Scientist: The target is a bacterial orphan protein: MSKMKKWASALIAAALLSTGASANTQDYKLVTVAGYLNFYLLNLNACEDFHPSVRSAAYEAEKSLYPLLDKLYNKMGGVDGENQKMVAEIVMKRRNMLNSQIADGDFTIEHCQAIVKILSEDGLDKTLLSALN

The starting binder is a nanobody, numbered sequentially along its chain: QVQLQESGGGLVQAGGSLRLSCTTSGFTSNYDVLSWFRQAPGEEREFVGAIFSVSGSTYYADSVKGRFTISRDNAKNTFYLQMNSLKTEDTAVYYCAALGHDPDRMRPEEYWGQGTQVTVSS

Backbone model:
């Protein structure tokens, strides 16, 4: 009785002390992280298509994003609605910009090498990724 | 370079209205979202609402839905937060922000204004 009572009391106290940013603030942070990760994913896919010499490195970098995307979707609850629409807004804009860069001949191998370096060496922005914890 | 500057803050009575402006400069077509945040003393900065660059769709925090409206005047490079039915709980420093990316660094960038004080008295 005494051990269970102490354990139950500690859990209740820990739950009562839990605070955080508003649910809408957390959702917005997750949406911006989703847009950020999809920006890299879109560019890496184009690197694989248009720059064969970096295809293998771009694919490895792309694979490194999959665990983060899985964690993100779990935190978002796989929910339809406003969060998914906001993500789609960001992704649509970035896809259109990428398509223009490709059409204008401005999608270079140096661009791809920079993205691979960010994902393989420099690391993603910790502040943006903190929302996944 | 991208710069944001808020204006229109001040003292207003509960139940009143106030319109904040955020003037943007140095924007190209590389921003995704323009947003409003607020921070009361001793609290974390919280999301208020956003407007998306391509569609103009708006999204709001639950605490302000139906009372606050975001709009944009592209000709003036300005977006607005219309605040109606103000409550004392709305007292905060209000910040405008932009989410975009630096094409040279290939990284998302957040840009923030300096903030404008809104005080709602009872």
């Amino acid at each position: 009785m005494s051990k269970m009572k102490k354990w139950a009391s500690a859990l209740i106290a820990a739950a009562l002390l839990s605070t955080g940013a508003s649910a809408n603030t957390q959702d917005y942070k997750l949406v911006t992280v989703a847009g950020y990760l999809n920006f890299y994913l879109l560019n890496l896919n184009a690197c694989e298509d248009f720059h064969p010499s970096v295809r293998s490195a771009a694919y490895e970098a792309e694979k490194s994003l999959y665990p983060l995307l899985d964690k993100l979707y779990n935190k978002m609850g796989g929910v339809d609605g406003e969060n998914q629409k906001m993500v789609a807004e960001i992704v649509m804009k970035r896809r259109n910009m990428l398509n223009s860069q490709i059409a204008d001949g401005d999608f270079t191998i140096e661009h791809c090498q920079a993205i691979v370096k960010i994902l393989s060496e420099d690391g993603l922005d910790k502040t943006l990724l903190s929302a996944l914890n | 370079q991208v710069q944001l500057q808020e204006s229109g803050g001040g003292l207003v009575q509960a139940g009143g209205s106030l319109r904040l402006s955020c003037t943007t400069s140095g924007f190209t077509s590389n921003y995704d979202v323009l947003s409003w945040f607020r921070q009361a003393p001793g609290e974390e900065r919280e999301f208020v609402g956003a407007i998306f660059s391509v569609s103009g769709s708006t999204y709001y925090a639950d605490s302000v839905k139906g009372r606050f409206t975001i709009s944009r005047d592209n000709a003036k490079n300005t977006f607005y937060l219309q605040m109606n039915s103000l409550k004392t709980e709305d007292t905060a420093v209000y910040y405008c922000a932009a989410l975009g990316h630096d094409p040279d660094r290939m990284r998302p960038e957040e840009y923030w204004g300096q903030g404008t004080q809104v005080t709602v008295s009872s």

Where do they meet?

Colleague: On a mostly helical surface. The binder's CDR1 and CDR2 loops face target Met86 and Ile90 and the charged Glu89, Lys93 and Arg94. CDR3 reaches the target's aromatic Tyr36, Phe39 and Tyr40, while the framework covers target Tyr28. All structures and binding changes here come from computer prediction, with nothing measured in a lab.

Scientist: Would phenylalanine 52 to tyrosine, with leucine 99 to histidine, help or hurt the interaction?

Colleague: Hurt badly, by prediction. In the parent, meaning the best design so far, Phe52 lies against target Met86, Glu89 and Ile90, and Leu99 against target Thr32. Both replacements add polarity, which may spoil that packing, but the mutant cannot be placed reliably and neither can be singled out.

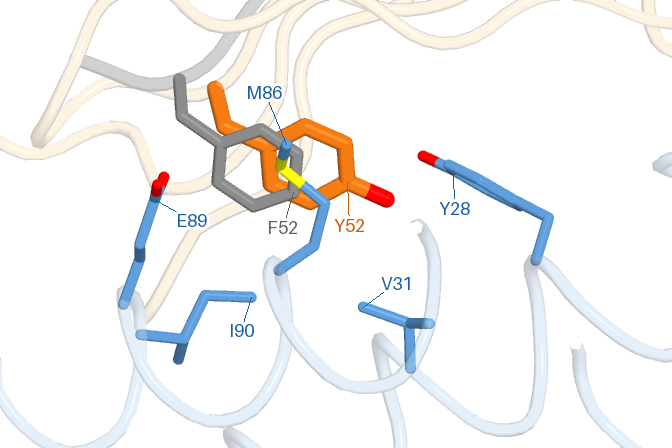
Phenylalanine 52 to tyrosine, with the old side chain gray, the new one orange, and target residues including Met86, Glu89 and Ile90 blue. In every panel, a dashed line is a polar contact in that particular model; the text goes by what most predictions agree on, which may be fewer bonds.

Scientist: Can you tell me whether tyrosine 31 to valine, with phenylalanine 52 to serine, improves or worsens binding?

Colleague: It is predicted to worsen it. Val31 keeps the backbone hydrogen bond to target Lys93. Ser52 bonds to target Glu89 but gives up the ring's hydrophobic contacts, which seems the likelier cost.

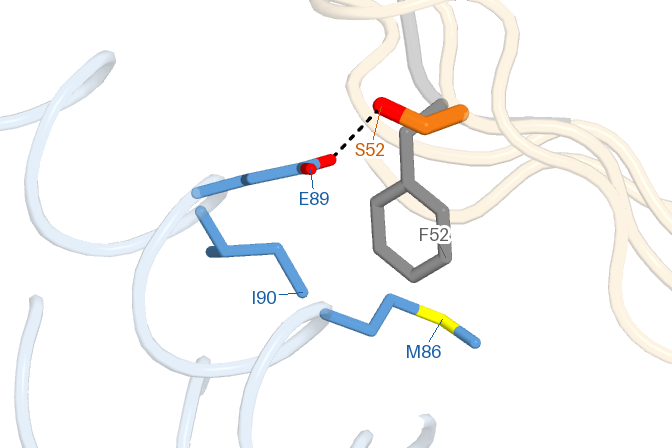
Phenylalanine 52 to serine, beside target Met86, Glu89 and Ile90.

Scientist: Say we engineer in serine 57 to arginine and proline 108 to phenylalanine. Gain, loss, or no real change?

Colleague: A predicted loss. Ser57 only grazes target Glu89, whereas Arg57 forms a salt bridge with target Asp80. Phe108 extends the proline's contact with target Tyr36 to Phe39 and Tyr40. But the binder shifts, and its Phe47 loses a backbone bond to target Thr25, so the added bulk may disturb the wider fit.

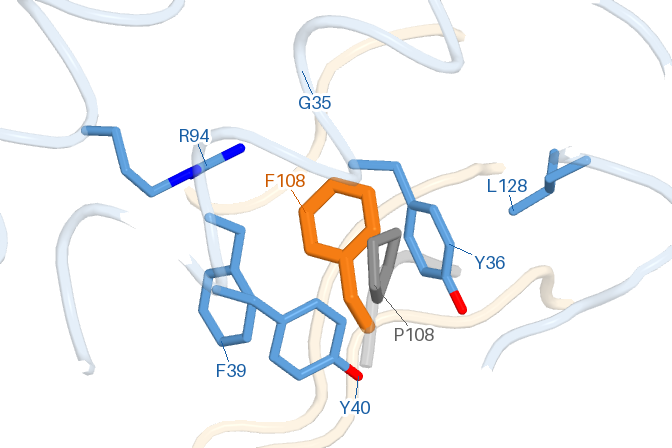
Proline 108 to phenylalanine, near target Tyr36, Phe39 and Tyr40.

Scientist: Would aspartate 32 to tryptophan help or hurt?

Colleague: It is expected to hurt greatly. Asp32 touches target Ile90 and pairs with the positive charge of target Arg94. Tryptophan cannot make that salt bridge and needs far more room. Either could matter, as no dependable arrangement emerges for the mutant.

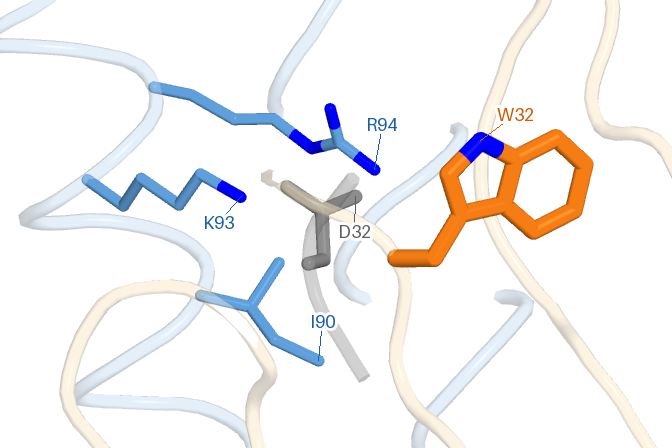
Aspartate 32 to tryptophan, with target Ile90, Lys93 and Arg94.

Scientist: Does tyrosine 31 to valine, with methionine 106 to proline, improve or worsen binding?

Colleague: Worsens it, as modelled. Position 31 still bonds to target Lys93. Met106 reaches target His111 and Ile115 and bonds through its backbone to target Tyr40. Pro106 loses those interactions and sits among target Tyr36, Phe39 and Tyr40 as the binder moves. Proline's short ring and missing backbone NH may suit this spot poorly.

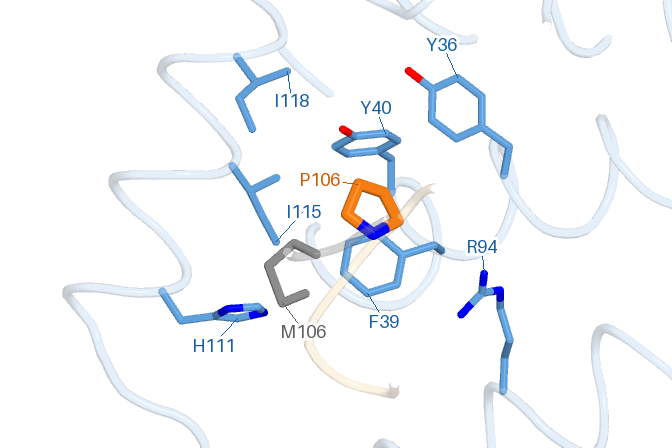
Methionine 106 to proline, with target Phe39, Tyr40, His111 and Ile115.

Scientist: Suppose we change serine 53 to tryptophan. Gain, loss, or no real change?

Colleague: A large computed loss. Ser53 hydrogen-bonds to target Lys93, and with tryptophan the binder's placement becomes uncertain. The site probably favors a small polar group over a bulky ring.

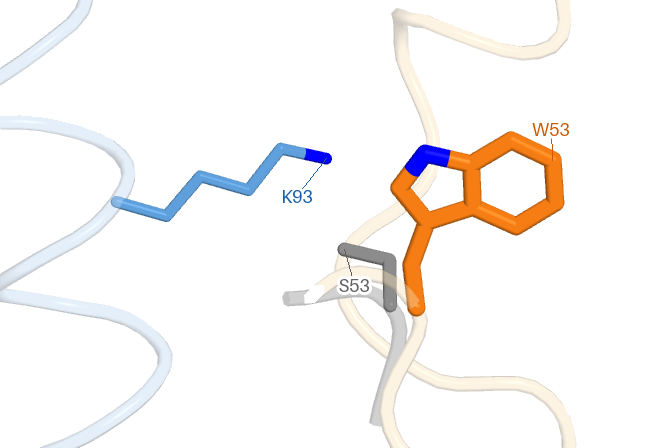
Serine 53 to tryptophan, next to target Lys93.

Scientist: Would methionine 106 to leucine help or hurt?

Colleague: Help, according to the prediction, so this becomes the parent. Leu106 keeps the contacts with target His111 and Ile115 and the backbone bond to Tyr40, leaves target Phe39, and adds a backbone bond to Tyr36. A branched, less flexible hydrophobic side chain may seat the loop better.

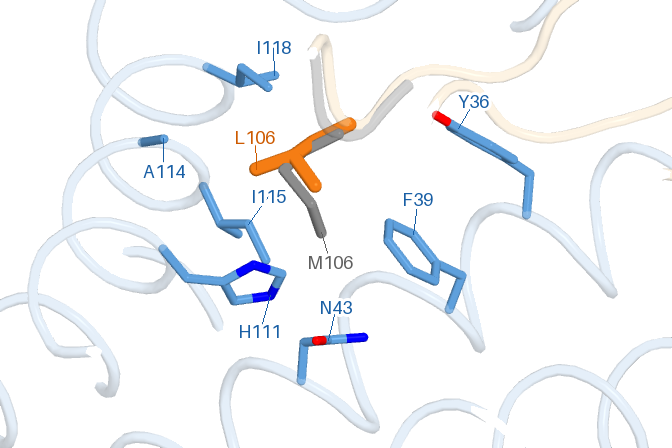
Methionine 106 to leucine, among target Tyr36, Phe39, His111 and Ile115.

Scientist: Can you tell me whether phenylalanine 52 to lysine improves or worsens binding?

Colleague: Predicted binding is far worse, with no trustworthy placement. Lysine might look like a partner for target Glu89, but the phenyl ring also covers target Met86 and Ile90. A flexible, charged chain is presumably a poor cover for that hydrophobic surface.

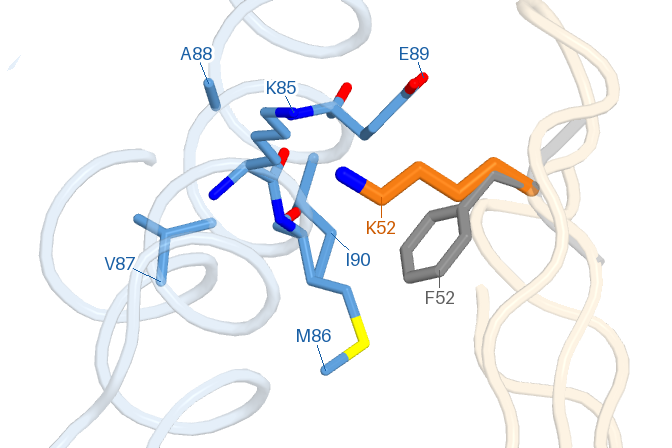
Phenylalanine 52 to lysine, overlaid on the parent's pose near target Met86, Glu89 and Ile90.

Scientist: Say we introduce histidine 101 to tryptophan. Gain, loss, or no real change?

Colleague: A predicted gain, and it is carried forward. His101 hydrogen-bonds to target Tyr36 and touches Phe39 and Arg94. Trp101 trades that bond for packing against target Tyr36, Phe39, Arg94 and Met97, so the broader ring probably fills this aromatic patch better. Binder Asp32 also gains a salt bridge to target Lys93, though some framework contacts go.

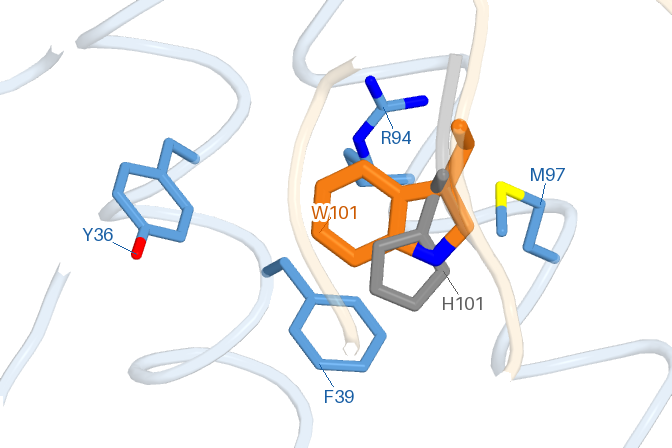
Histidine 101 to tryptophan, with target Tyr36, Phe39, Arg94 and Met97.

Scientist: Would valine 54 to serine help or hurt?

Colleague: Neither, really, in the prediction, so the parent keeps valine. Val54 rests against target Lys93, while serine hardly reaches it. That contact appears to contribute little.

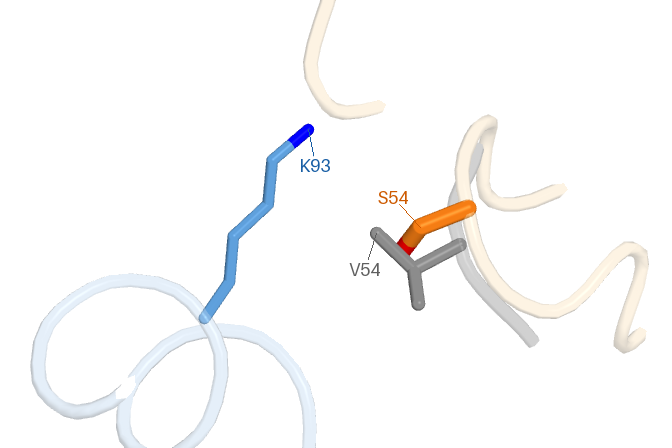
Valine 54 to serine, beside target Lys93.

Scientist: Does phenylalanine 52 to threonine, with serine 53 to arginine, improve or worsen binding?

Colleague: It is computed to worsen it sharply. Thr52 hydrogen-bonds to target Glu89 but loses the ring's contact with Met86. Arg53 replaces a hydrogen bond to target Lys93 with a positive charge close to that lysine. Lost packing and repulsion could both contribute.

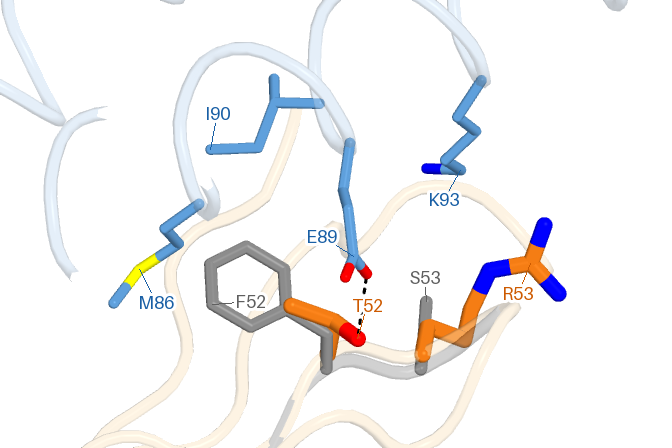
Phenylalanine 52 to threonine and serine 53 to arginine, with target Met86, Glu89, Ile90 and Lys93.

Scientist: Take asparagine 30 to glycine with tyrosine 31 to isoleucine. Gain, loss, or no real change?

Colleague: A modelled gain, and both enter the parent. Asn30 only brushes target Lys93, whereas Gly30 makes a backbone hydrogen bond to target Arg94. Position 31 keeps its backbone bond to target Lys93, and binder Ser29 gains one. Glycine's freedom may let the loop turn its backbone toward these charges, though this pair alone cannot assign the credit.

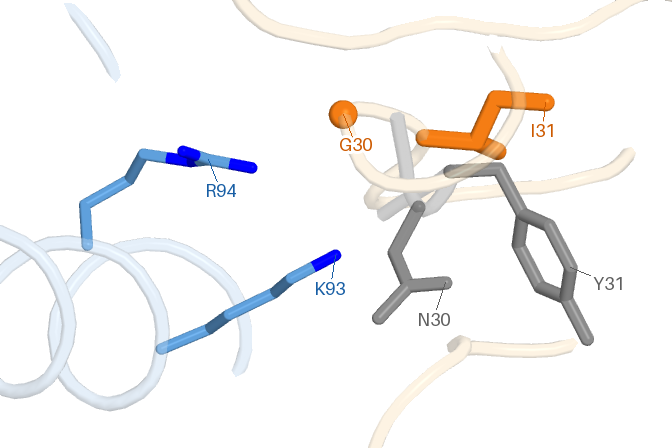
Asparagine 30 to glycine and tyrosine 31 to isoleucine, near target Lys93 and Arg94.

Scientist: Would aspartate 104 to glutamate help or hurt?

Colleague: Neither is expected, and aspartate stays. The charge is the same, and neither residue makes lasting contact with the target.

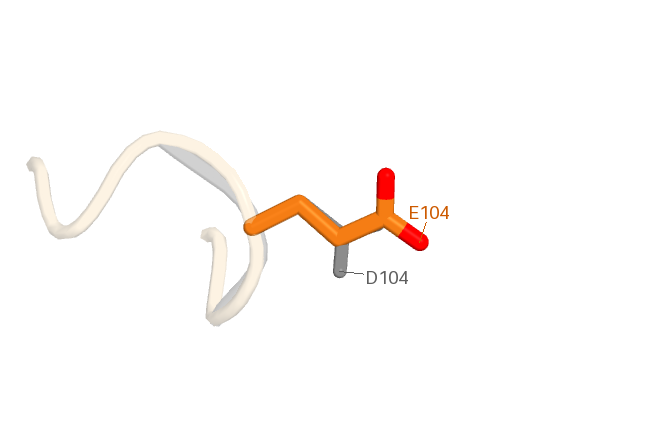
Aspartate 104 to glutamate, with no target residue near enough to show.

Scientist: Can you tell me whether leucine 99 to glycine improves or worsens binding?

Colleague: It worsens predicted binding a great deal. Leu99 fits against target Thr32 and Tyr36, while glycine scarcely meets Tyr36. Removing the side chain probably leaves a gap and loosens the loop, and binder Leu106 also loses contact with target Ala114.

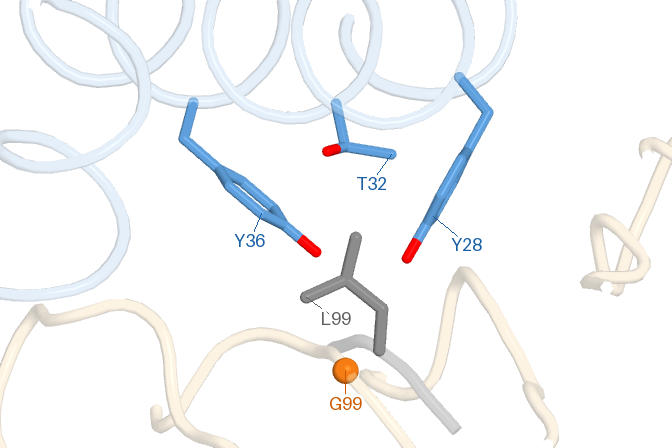
Leucine 99 to glycine, with target Tyr28, Thr32 and Tyr36.

Scientist: Say we return isoleucine 31 to tyrosine. Gain, loss, or no real change?

Colleague: No real change is predicted, and isoleucine stays. Both bond to target Lys93 through the backbone, although binder Ser29 loses its own bond to that lysine. This points to Gly30 as the source of the earlier paired gain.

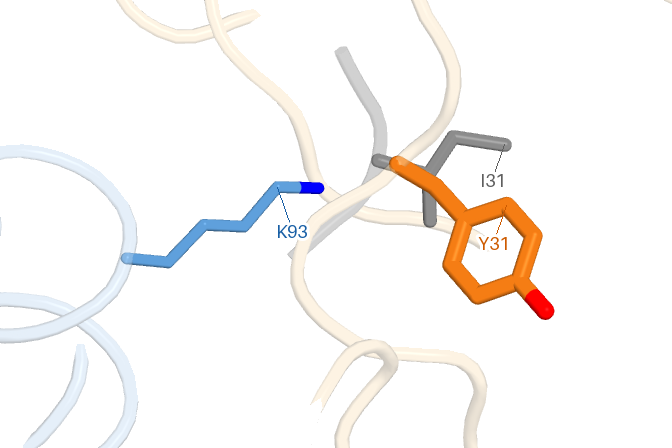
Isoleucine 31 to tyrosine, next to target Lys93.

Scientist: Would glycine 100 to alanine help or hurt?

Colleague: Neither, as computed, so the parent stands. Both residues only skim target Tyr36, and the extra methyl group seems tolerated without adding useful contact.

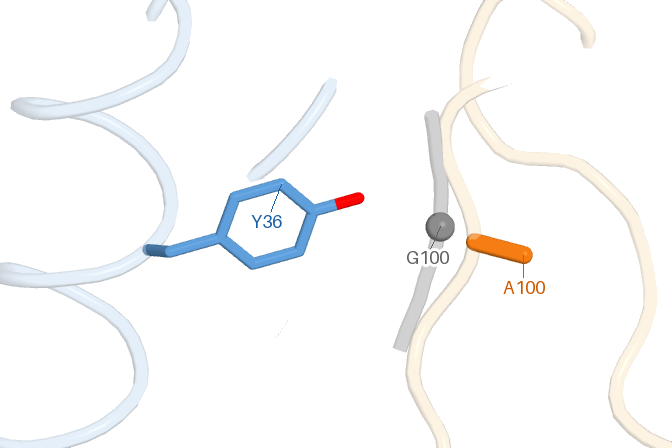
Glycine 100 to alanine, beside target Tyr36.

Scientist: Does serine 35 to methionine improve or worsen binding?

Colleague: Worsens it greatly, in the prediction. Met35 presses against target Tyr28, which serine hardly contacts. But binder Val33 loses target Tyr28 and Ile90, and binder Phe47 loses its backbone bond to target Thr25. The longer chain may crowd its neighbors off the surface.

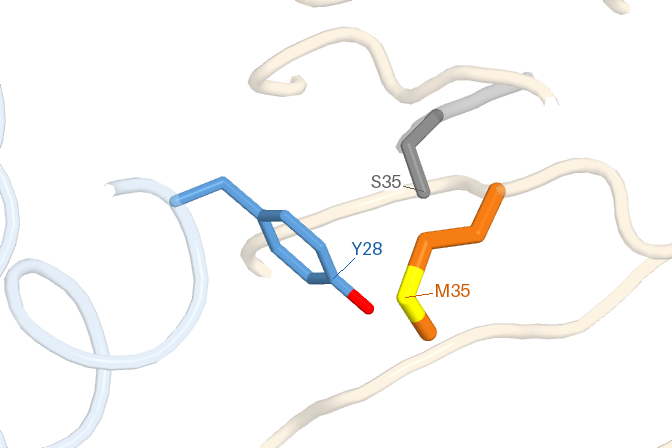
Serine 35 to methionine, next to target Tyr28.

Scientist: Suppose we combine valine 33 to leucine and leucine 106 to glycine. Gain, loss, or no real change?

Colleague: A large predicted loss. Val33 nestles against target Tyr28 and Ile90, while Leu33 makes only glancing contact with target Met86 and Ile90. Gly106 gives up the leucine's contacts with target His111, Ala114 and Ile115. The binder shifts, and its Ser53 loses the bond to target Lys93. Either replacement could be responsible.

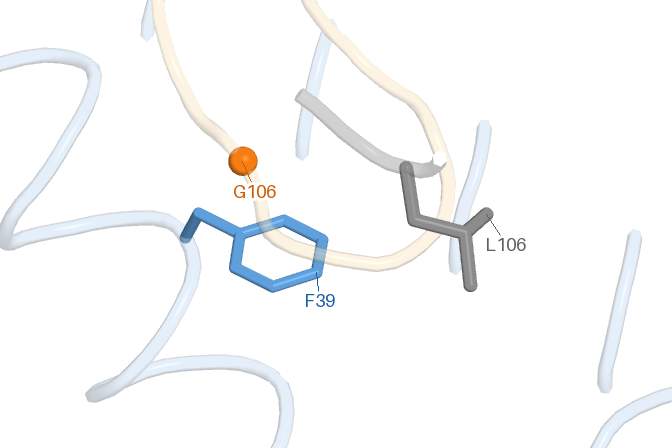
Leucine 106 to glycine near target Phe39, with the parent overlaid on the mutant's pose.

Scientist: Which design comes out best overall?

Colleague: The one carrying asparagine 30 to glycine, tyrosine 31 to isoleucine, histidine 101 to tryptophan and methionine 106 to leucine. Its predicted binding is far better than the starting binder's, and its interface is modelled with confidence.

Its sequence is: QVQLQESGGGLVQAGGSLRLSCTTSGFTSGIDVLSWFRQAPGEEREFVGAIFSVSGSTYYADSVKGRFTISRDNAKNTFYLQMNSLKTEDTAVYYCAALGWDPDRLRPEEYWGQGTQVTVSS

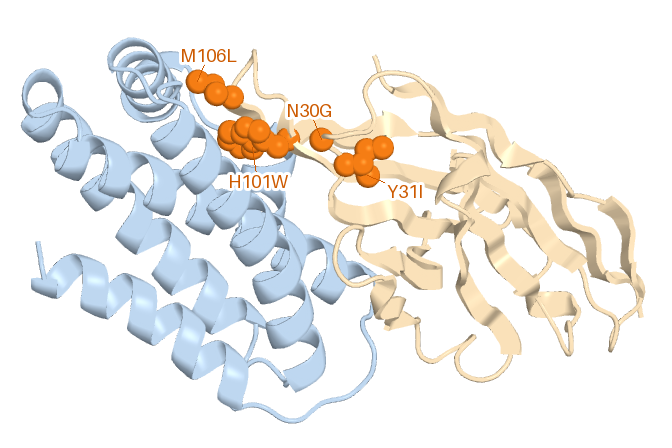
The whole final complex, with the target pale blue, the binder pale orange, and side chains that differ from the start as orange spheres.

Scientist: So what does this target want from a binder?

Colleague: The predictions favor hydrophobic side chains matched to each patch: phenylalanine at 52 over target Met86 and Ile90, leucine at 99 against target Thr32 and Tyr36, tryptophan at 101 among the target's aromatics, and leucine at 106 beside target His111 and Ile115.

Around target Lys93 and Arg94, they favor compact polar partners, namely binder Asp32, Ser53 and the CDR1 backbone, probably helped by glycine at 30. Near target Tyr28, which binder Val33, Phe37 and Phe47 cover, they favor keeping position 35 small. Binder positions 31, 54, 100 and 104 tolerate the single replacements tried.

They argue against bulk at 32, 35 or 53, positive charge beside target Lys93, and stripping the hydrophobic side chains from 52, 99 and probably 106. A new contact at one position is no sign of a predicted gain unless the rest of the interface holds up.